Mutating a minibinder against a type I restriction modification specificity protein

The target is a type I restriction modification DNA specificity domain-containing protein from the Terrabacteria group.

Target sequence: MAEWKECILSTIIDLIGGGTPKTSNDEYWNGDIPWLSVKDFKDANRYVYKTEKTITKQGLDNSSTKLLQHDDIIISARGTVGEMAMIPFPMAFNQSCYGIRAKENINKTFLFYLVKNSIRELKAITHGSVFDTITKETFSNIEVKVPDERTQEVISSILTNIDDKIDENIKINNNLYAKQLGKYTCL

Starting binder sequence: SESLSELLKEIKKKVEEIDKVNKELNKKAIELFEEAEEDGDEEGMEAVIKAHQGWIKILFKILDALIKL

The two are predicted to dock like this:
């Protein structure tokens, strides 16, 4: 009989700090590697695909920024705190965010919803007050329940099915709205 | 457990039923919008957009409820 295991969130993830390549060095910028800031993903439902800024491999190798991988999580730690997205392909990121990487036996998609729910519950406890910052200690103070890997897969497939429908419907709604505005504003 | 497995199987089946409803609602929304657009009925177009937004809000509530499970 599979039981849900109580644990501390920080024990099931690896936290990854980011950085900013020296902005005065043009060789570090406008390359092939997307470089995330919170403005790139604050409006994302699940995955972030585009960034305003990109860096070169030289920028990556000569700075404290790190590369996130497919299905890693990004979370904003400063400014607009607690915004989240999943990473669809390798991306770097600034120092105002953390990368969150699942440890072994933790399904990456399940982890996204687990962290999302944990942040939402923490905000509710504080009566909608915004955290000043998210720190490594924040994750050490969050208790979670984790089922076995098979159950994580089933739960994540159910959640992504609904989330994918939301994404599709938002696109349809935006297209209808754009048609309405274009017809009456473009004349 | 077996009872949790049965619950998740039932939830997955219900989510598949929601997929059919979602496809039908999207098709109807597009049809009604296009009818209003042909008639120059801006209030009709706005009403369709807002009703469709209401369905999106329902899907978010379903997702939120499932996440809490």
């Amino acid at each position: 009989m599979a039981e849900w295991k109580e644990c501390i969130l920080s024990t099931i993830i690896d936290l990854i700090g980011g950085g900013t390549p020296k902005t005065s060095n043009d060789e570090y910028w406008n390359g092939d590697i997307p470089w995330l800031s919170v403005k790139d993903f604050k409006d994302a439902n699940r995955y972030v695909y585009k960034t305003e800024k990109t860096i070169t491999k030289q920028g990556l190798d000569n700075s404290s920024t790190k590369l996130l991988q497919h299905d890693d999580i990004i979370i904003s730690a400063r400014g607009t705190v607690g915004e989240m997205a999943m990473i669809p392909f390798p991306m770097a990121f600034n120092q105002s965010c953390y990368g969150i990487r699942a440890k072994e036996n933790i399904n990456k998609t399940f982890l996204f919803y687990l962290v999302k729910n944990s942040i939402r519950e923490l905000k509710a406890i504080t009566h909608g007050s915004v955290f000043d910052t998210i720190t490594k200690e924040t994750f050490s103070n969050i208790e979670v329940k984790v089922p076995d890997e098979r159950t994580q897969e089933v739960i994540s497939s159910i959640l992504t099915n609904i989330d994918d429908k939301i994404d599709e419907n938002i696109k349809i709604n935006n297209n209808l709205y754009a048609k309405q505005l274009g017809k009456y504003t473009c004349l | 457990s077996e009872s949790l497995s049965e619950l998740l199987k039932e939830i997955k089946k219900k989510v598949e039923e929601i997929d059919k409803v979602n496809k039908e609602l999207n098709k109807k929304a597009i049809e009604l919008f296009e009818e209003a657009e042909e008639d120059g009925d801006e209030e009709g177009m706005e009403a369709v957009i807002k009703a469709h937004q209401g369905w999106i809000k329902i899907l978010f509530k379903i997702l939120d409820a499932l996440i809490k499970l």

All structures and mutation effects described here are computed predictions, not measurements.

1. Q: Binder I67 rests against target Y113, N117 and L159. What does I67M do?
A: Predicted affinity is higher, and this candidate becomes the parent sequence, on which further mutations are made and judged. M67 touches the same residues, so its flexible, unbranched chain may simply fit them better.

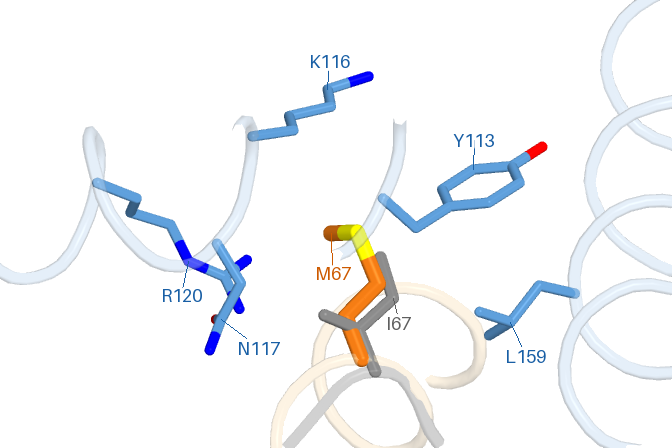
I67M beside target Y113, K116, N117, R120 and L159, with the old side chain gray, the new one orange and target residues blue. The close-ups each come from a single predicted structure, whose polar contacts are dashed; the description keeps to bonds found in a majority of the models.

2. Q: Binder M45 only grazes target Q180. How does M45F fare?
A: Predicted affinity is far lower than for the parent sequence, which stays. The candidate cannot be placed reliably on the target, so its contacts are unknown. A rigid ring may be hard to accommodate here.

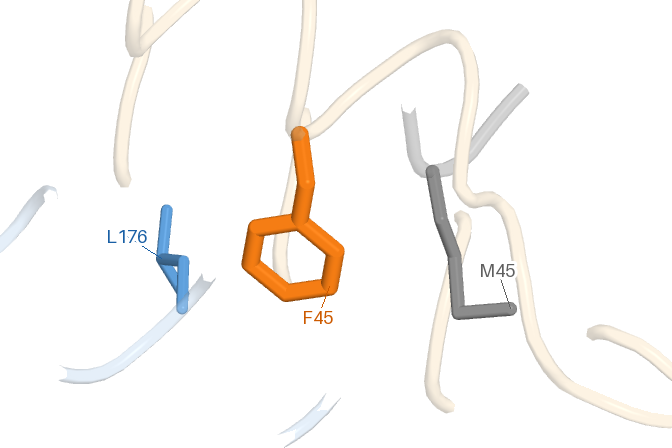
M45F overlaid on the parent's pose, near target L176.

3. Q: Binder I11 lies against target I158. What follows from I11Y?
A: The mutation is dropped, with much lower predicted affinity. No dependable binding arrangement emerges, perhaps because the broad, stiff ring fits poorly beside target I158.

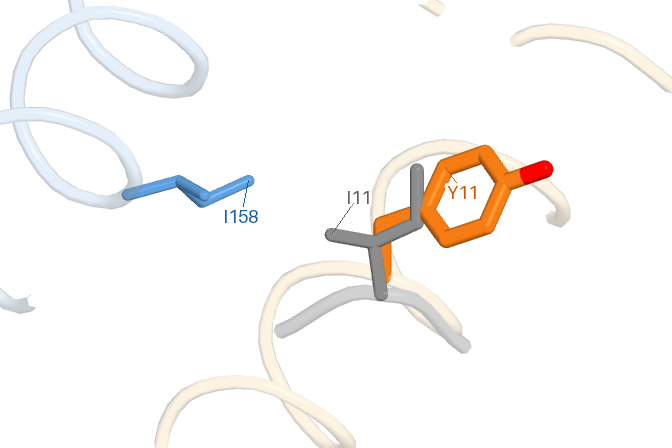
I11Y overlaid on the parent's pose, beside target I158.

4. Q: Binder N26 hydrogen-bonds to target N169 and touches I172. What happens with N26D?
A: Predicted affinity is far lower, and N26 is kept. The modelled complex is too uncertain to show contacts. Aspartate has nearly the same shape, but cannot donate a side-chain hydrogen bond and brings negative charge near target E168; either could explain the loss.

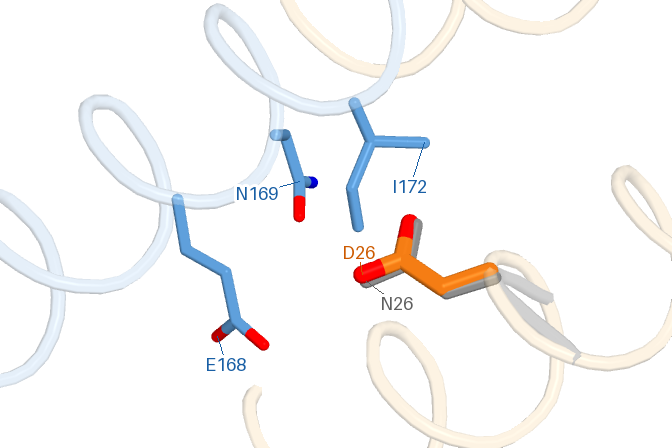
N26D overlaid on the parent's pose, with target E168, N169 and I172.

5. Q: Binder M45 and E46 brush target Q180, while binder I56 sits against target N169, I170 and N173. What do M45D, E46S and I56E do together?
A: They give much lower predicted affinity, and the parent sequence stands. There is no trustworthy pose to inspect. Burying a charge at position 56 is a plausible cost, but the mutations' effects cannot be separated.

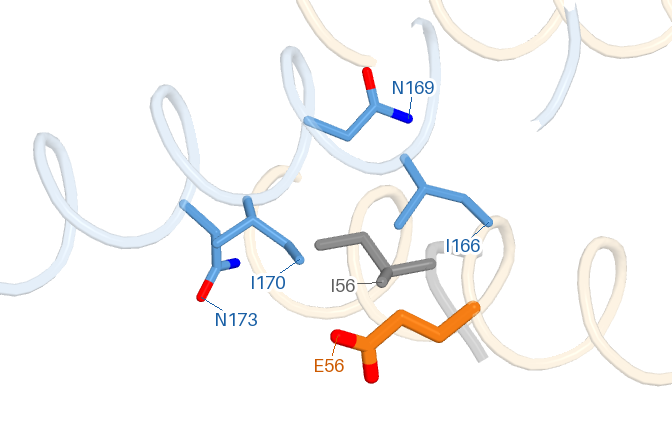
I56E overlaid on the parent's pose, among target I166, N169, I170 and N173.

6. Q: Binder F33 touches target L176, K179 and Q180. Binder I49 touches target L176, Y177 and Q180 and has a backbone hydrogen bond with N173, while binder L66 skims target I158, L159 and I162. How do F33Y, I49L and L66Q fare?
A: Predicted affinity is lower, so none is kept. Y33 hydrogen-bonds to the backbone of target L176, Q66 meets target I162, and binder L63 gains target D163. However, Y33 loses target K179, both Y33 and L49 lose target Q180, and binder I18 leaves target I162. The hydrogen bond from binder E42 to target Q180 also goes, suggesting that a looser fit around Q180 outweighs the gains.

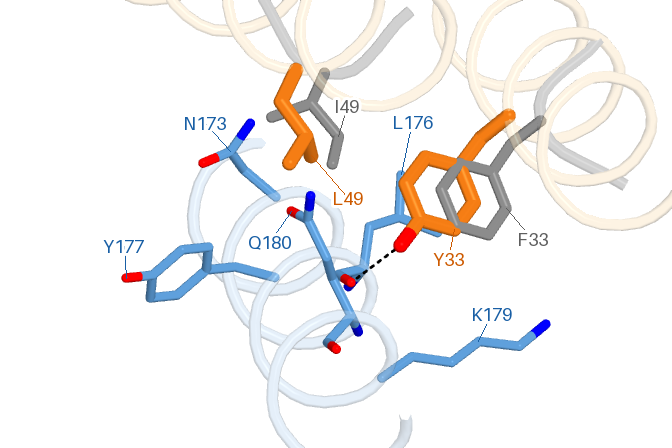
I49L and F33Y with target N173, L176, Y177, K179 and Q180.

7. Q: Binder L59 contacts target K165 and I166. What is the effect of L59W?
A: The candidate has lower predicted affinity and is set aside. W59 adds target I162, but binder I18 loses that residue, binder N22 loses target K165, and binder E42 loses its bond to target Q180. The large ring may wedge its neighbours away from the target.

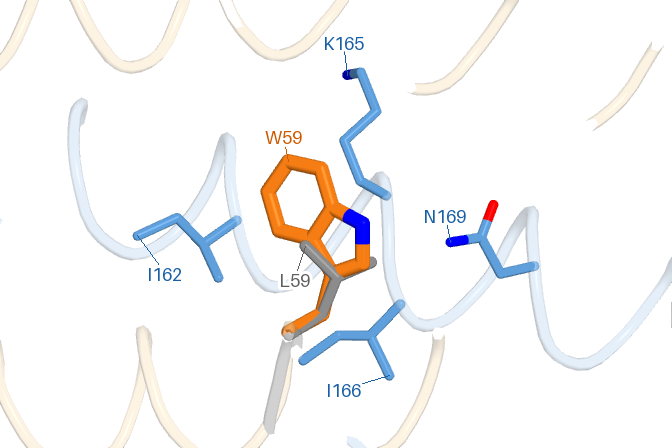
L59W with target I162, K165, I166 and N169.

8. Q: Binder S3, in the opening loop, has no consistent contact with the target. What does S3F do?
A: Predicted affinity is far lower, and serine stays. The candidate finds no reliable placement, a result the contacts do not explain.

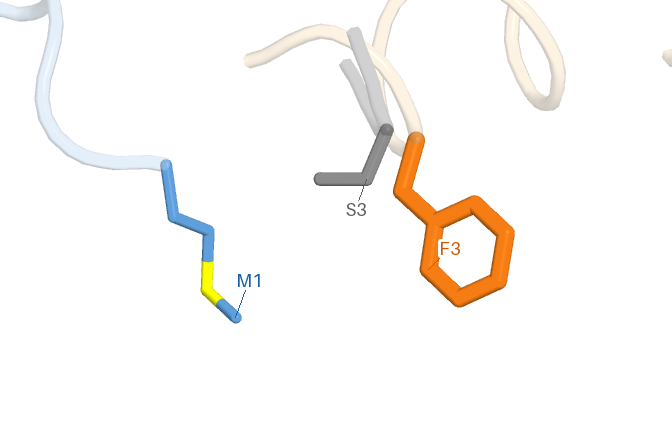
S3F overlaid on the parent's pose, near target M1.

9. Q: Binder I30 grazes target I172, binder Q53 touches and hydrogen-bonds to target N173, and binder L63 meets target L159, I162 and I166. What comes of I30L, Q53R and L63F?
A: Predicted affinity is about the same, so the parent sequence is retained. L30 grazes target L176, and R53 keeps the contacts with target N173. F63 adds target Y113 and D163, and binder L66 settles against target I158. These extra contacts bring no evident net benefit.

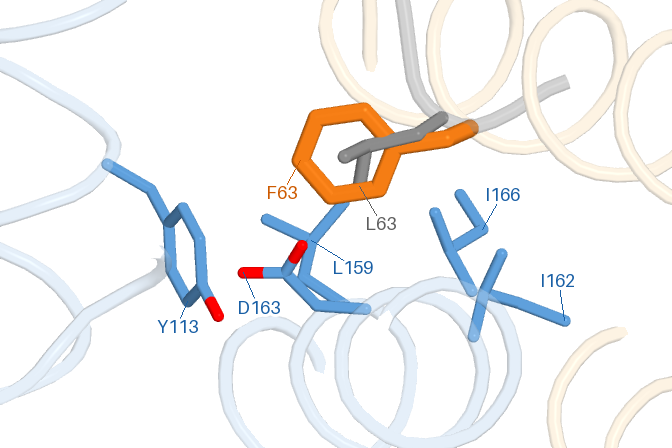
L63F among target Y113, L159, I162, D163 and I166.

10. Q: Binder K68 lightly touches target N117 and R120. How does K68Q compare?
A: Predicted affinity hardly moves, and the mutation is not adopted. Q68 brushes only target N117, suggesting that this peripheral charge contributes little.

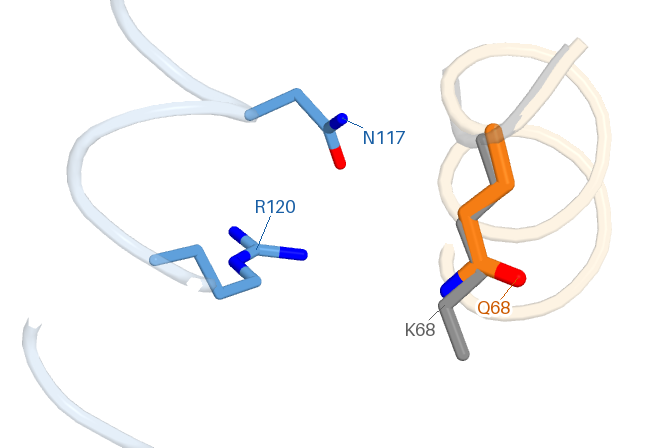
K68Q near target N117 and R120.

11. Q: Binder L63 nestles against target L159, I162 and I166. What happens with L63I?
A: With predicted affinity essentially unchanged, leucine remains. I63 gains target Y113 and D163 but loses I166, while binder F60 and I62 lose target I170 and I162, respectively. The gains and losses may cancel.

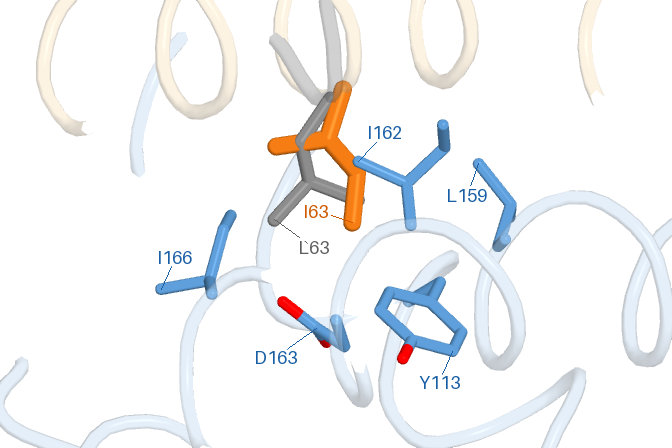
L63I among target Y113, L159, I162, D163 and I166.

12. Q: Binder N22 touches target K165 and hydrogen-bonds to N169. What does N22Y do?
A: Predicted affinity is much lower, leaving the parent sequence in place. No convincing complex is modelled. Tyrosine is probably too long to reproduce the bond to target N169 and may crowd the target helix.

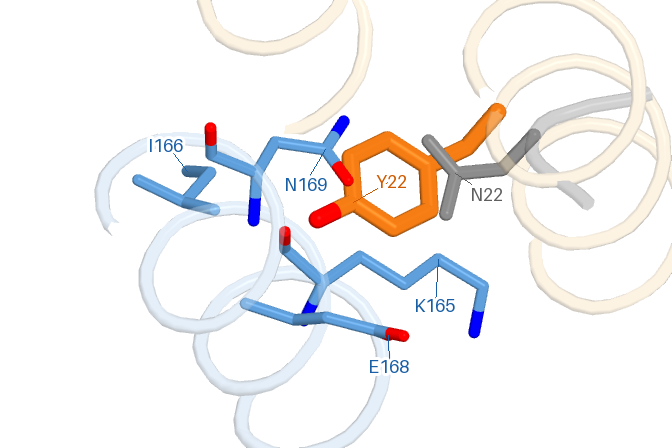
N22Y overlaid on the parent's pose, with target K165, I166, E168 and N169.

13. Q: Binder M45 skims target Q180, and binder I62 touches target I162. Binder D64 lies against target R120, forming a salt bridge and a backbone hydrogen bond. How do M45Y, I62Y and D64T fare?
A: This candidate is discarded, its predicted affinity far lower. Y45 touches and hydrogen-bonds to target K183, and Y62 keeps target I162. T64 has no lasting target contact, and binder E42 loses its bond to target Q180. The missing salt bridge may matter, but so may the ring at position 45, given the result of M45F.

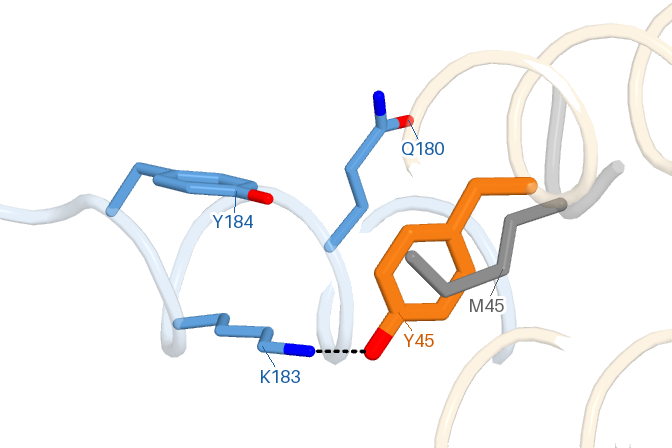
M45Y with target Q180, K183 and Y184.

14. Q: Binder E42 hydrogen-bonds to target Q180. What follows from E42L?
A: Predicted affinity stays roughly level, and E42 is kept. L42 leans on target Y184, and binder M45 sits more closely against target Q180. The new packing may offset the lost hydrogen bond.

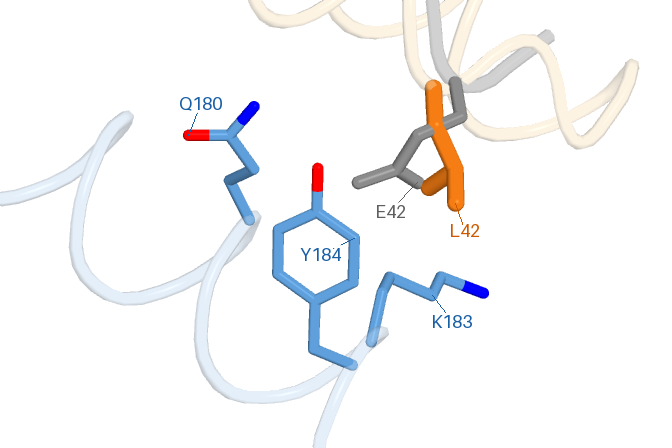
E42L with target Q180, K183 and Y184.

15. Q: Binder E46 grazes target Q180, binder Q53 touches and hydrogen-bonds to target N173, and binder F60 covers target I166 and I170. What do E46S, Q53R and F60E do?
A: Predicted affinity is higher, and all three join M67 in the parent sequence. S46 hydrogen-bonds to target Q180, R53 keeps only the hydrogen bond to target N173, and E60 retains only target I166. Binder L63 gains target D163. The new bond may help, but none of these mutations is tested alone, so the credit belongs to the set.

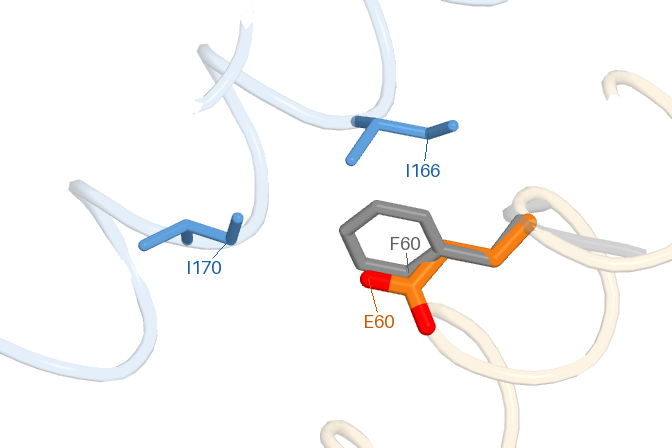
F60E beside target I166 and I170.

16. Q: Binder I11 still rests on target I158. What is the effect of I11R?
A: The candidate has higher predicted affinity than the updated parent sequence and replaces it. R11 makes only slight contact with target I158, while binder L69 gains target I155. Unlike tyrosine, flexible arginine may bend toward solvent and let the binder settle differently, though its own contacts do not explain the gain.

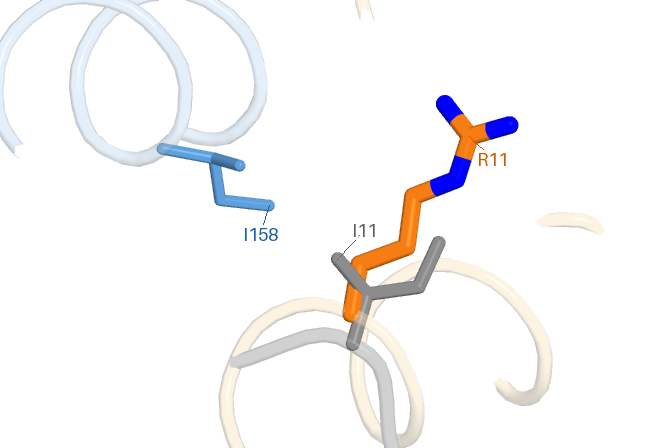
I11R beside target I158.

The best design carries I11R, E46S, Q53R, F60E and I67M, and its predicted affinity is far higher than that of the starting binder.

Final binder sequence: SESLSELLKERKKKVEEIDKVNKELNKKAIELFEEAEEDGDEEGMSAVIKAHRGWIKILEKILDALMKL

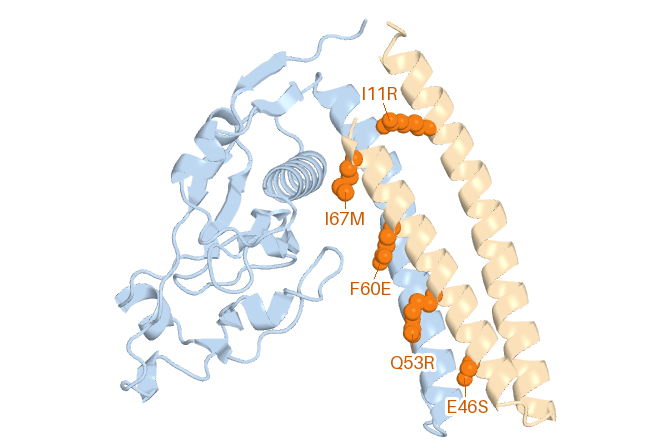
The final complex, with the target pale blue, the binder pale orange and side chains that differ from the start as orange spheres.

The predictions favor two binder helices lying along the target's helical stretch from T151 to Q180. Nonpolar side chains supply much of the contact. Binder L4 and L69 meet target W4, binder L8 meets target V154 and I155, and binder V15, I18, L59 and L63 surround target I162 and I166. Farther along, binder I56 covers target I170, and binder F33 and I49 enclose target L176. Methionine is preferred to isoleucine at binder position 67, beside target Y113 and L159, while position 63 appears to tolerate other hydrophobic residues.

The target's polar groups are best served by matching partners: binder N22 and N26 for target N169, binder H52 and R53 for target N173, and binder E42 and S46 for target Q180. Acidic binder D19 and D64 pair with target K165 and R120. Arginine is favored at binder position 11, and S46, R53 and E60 are favored as a group.

The predictions argue against the aromatic replacements tried at binder positions 3, 11, 22, 45 and 59, and against aspartate at 26. A charge at 56 and loss of the acid at 64 also look risky, though that evidence comes only from combined mutations.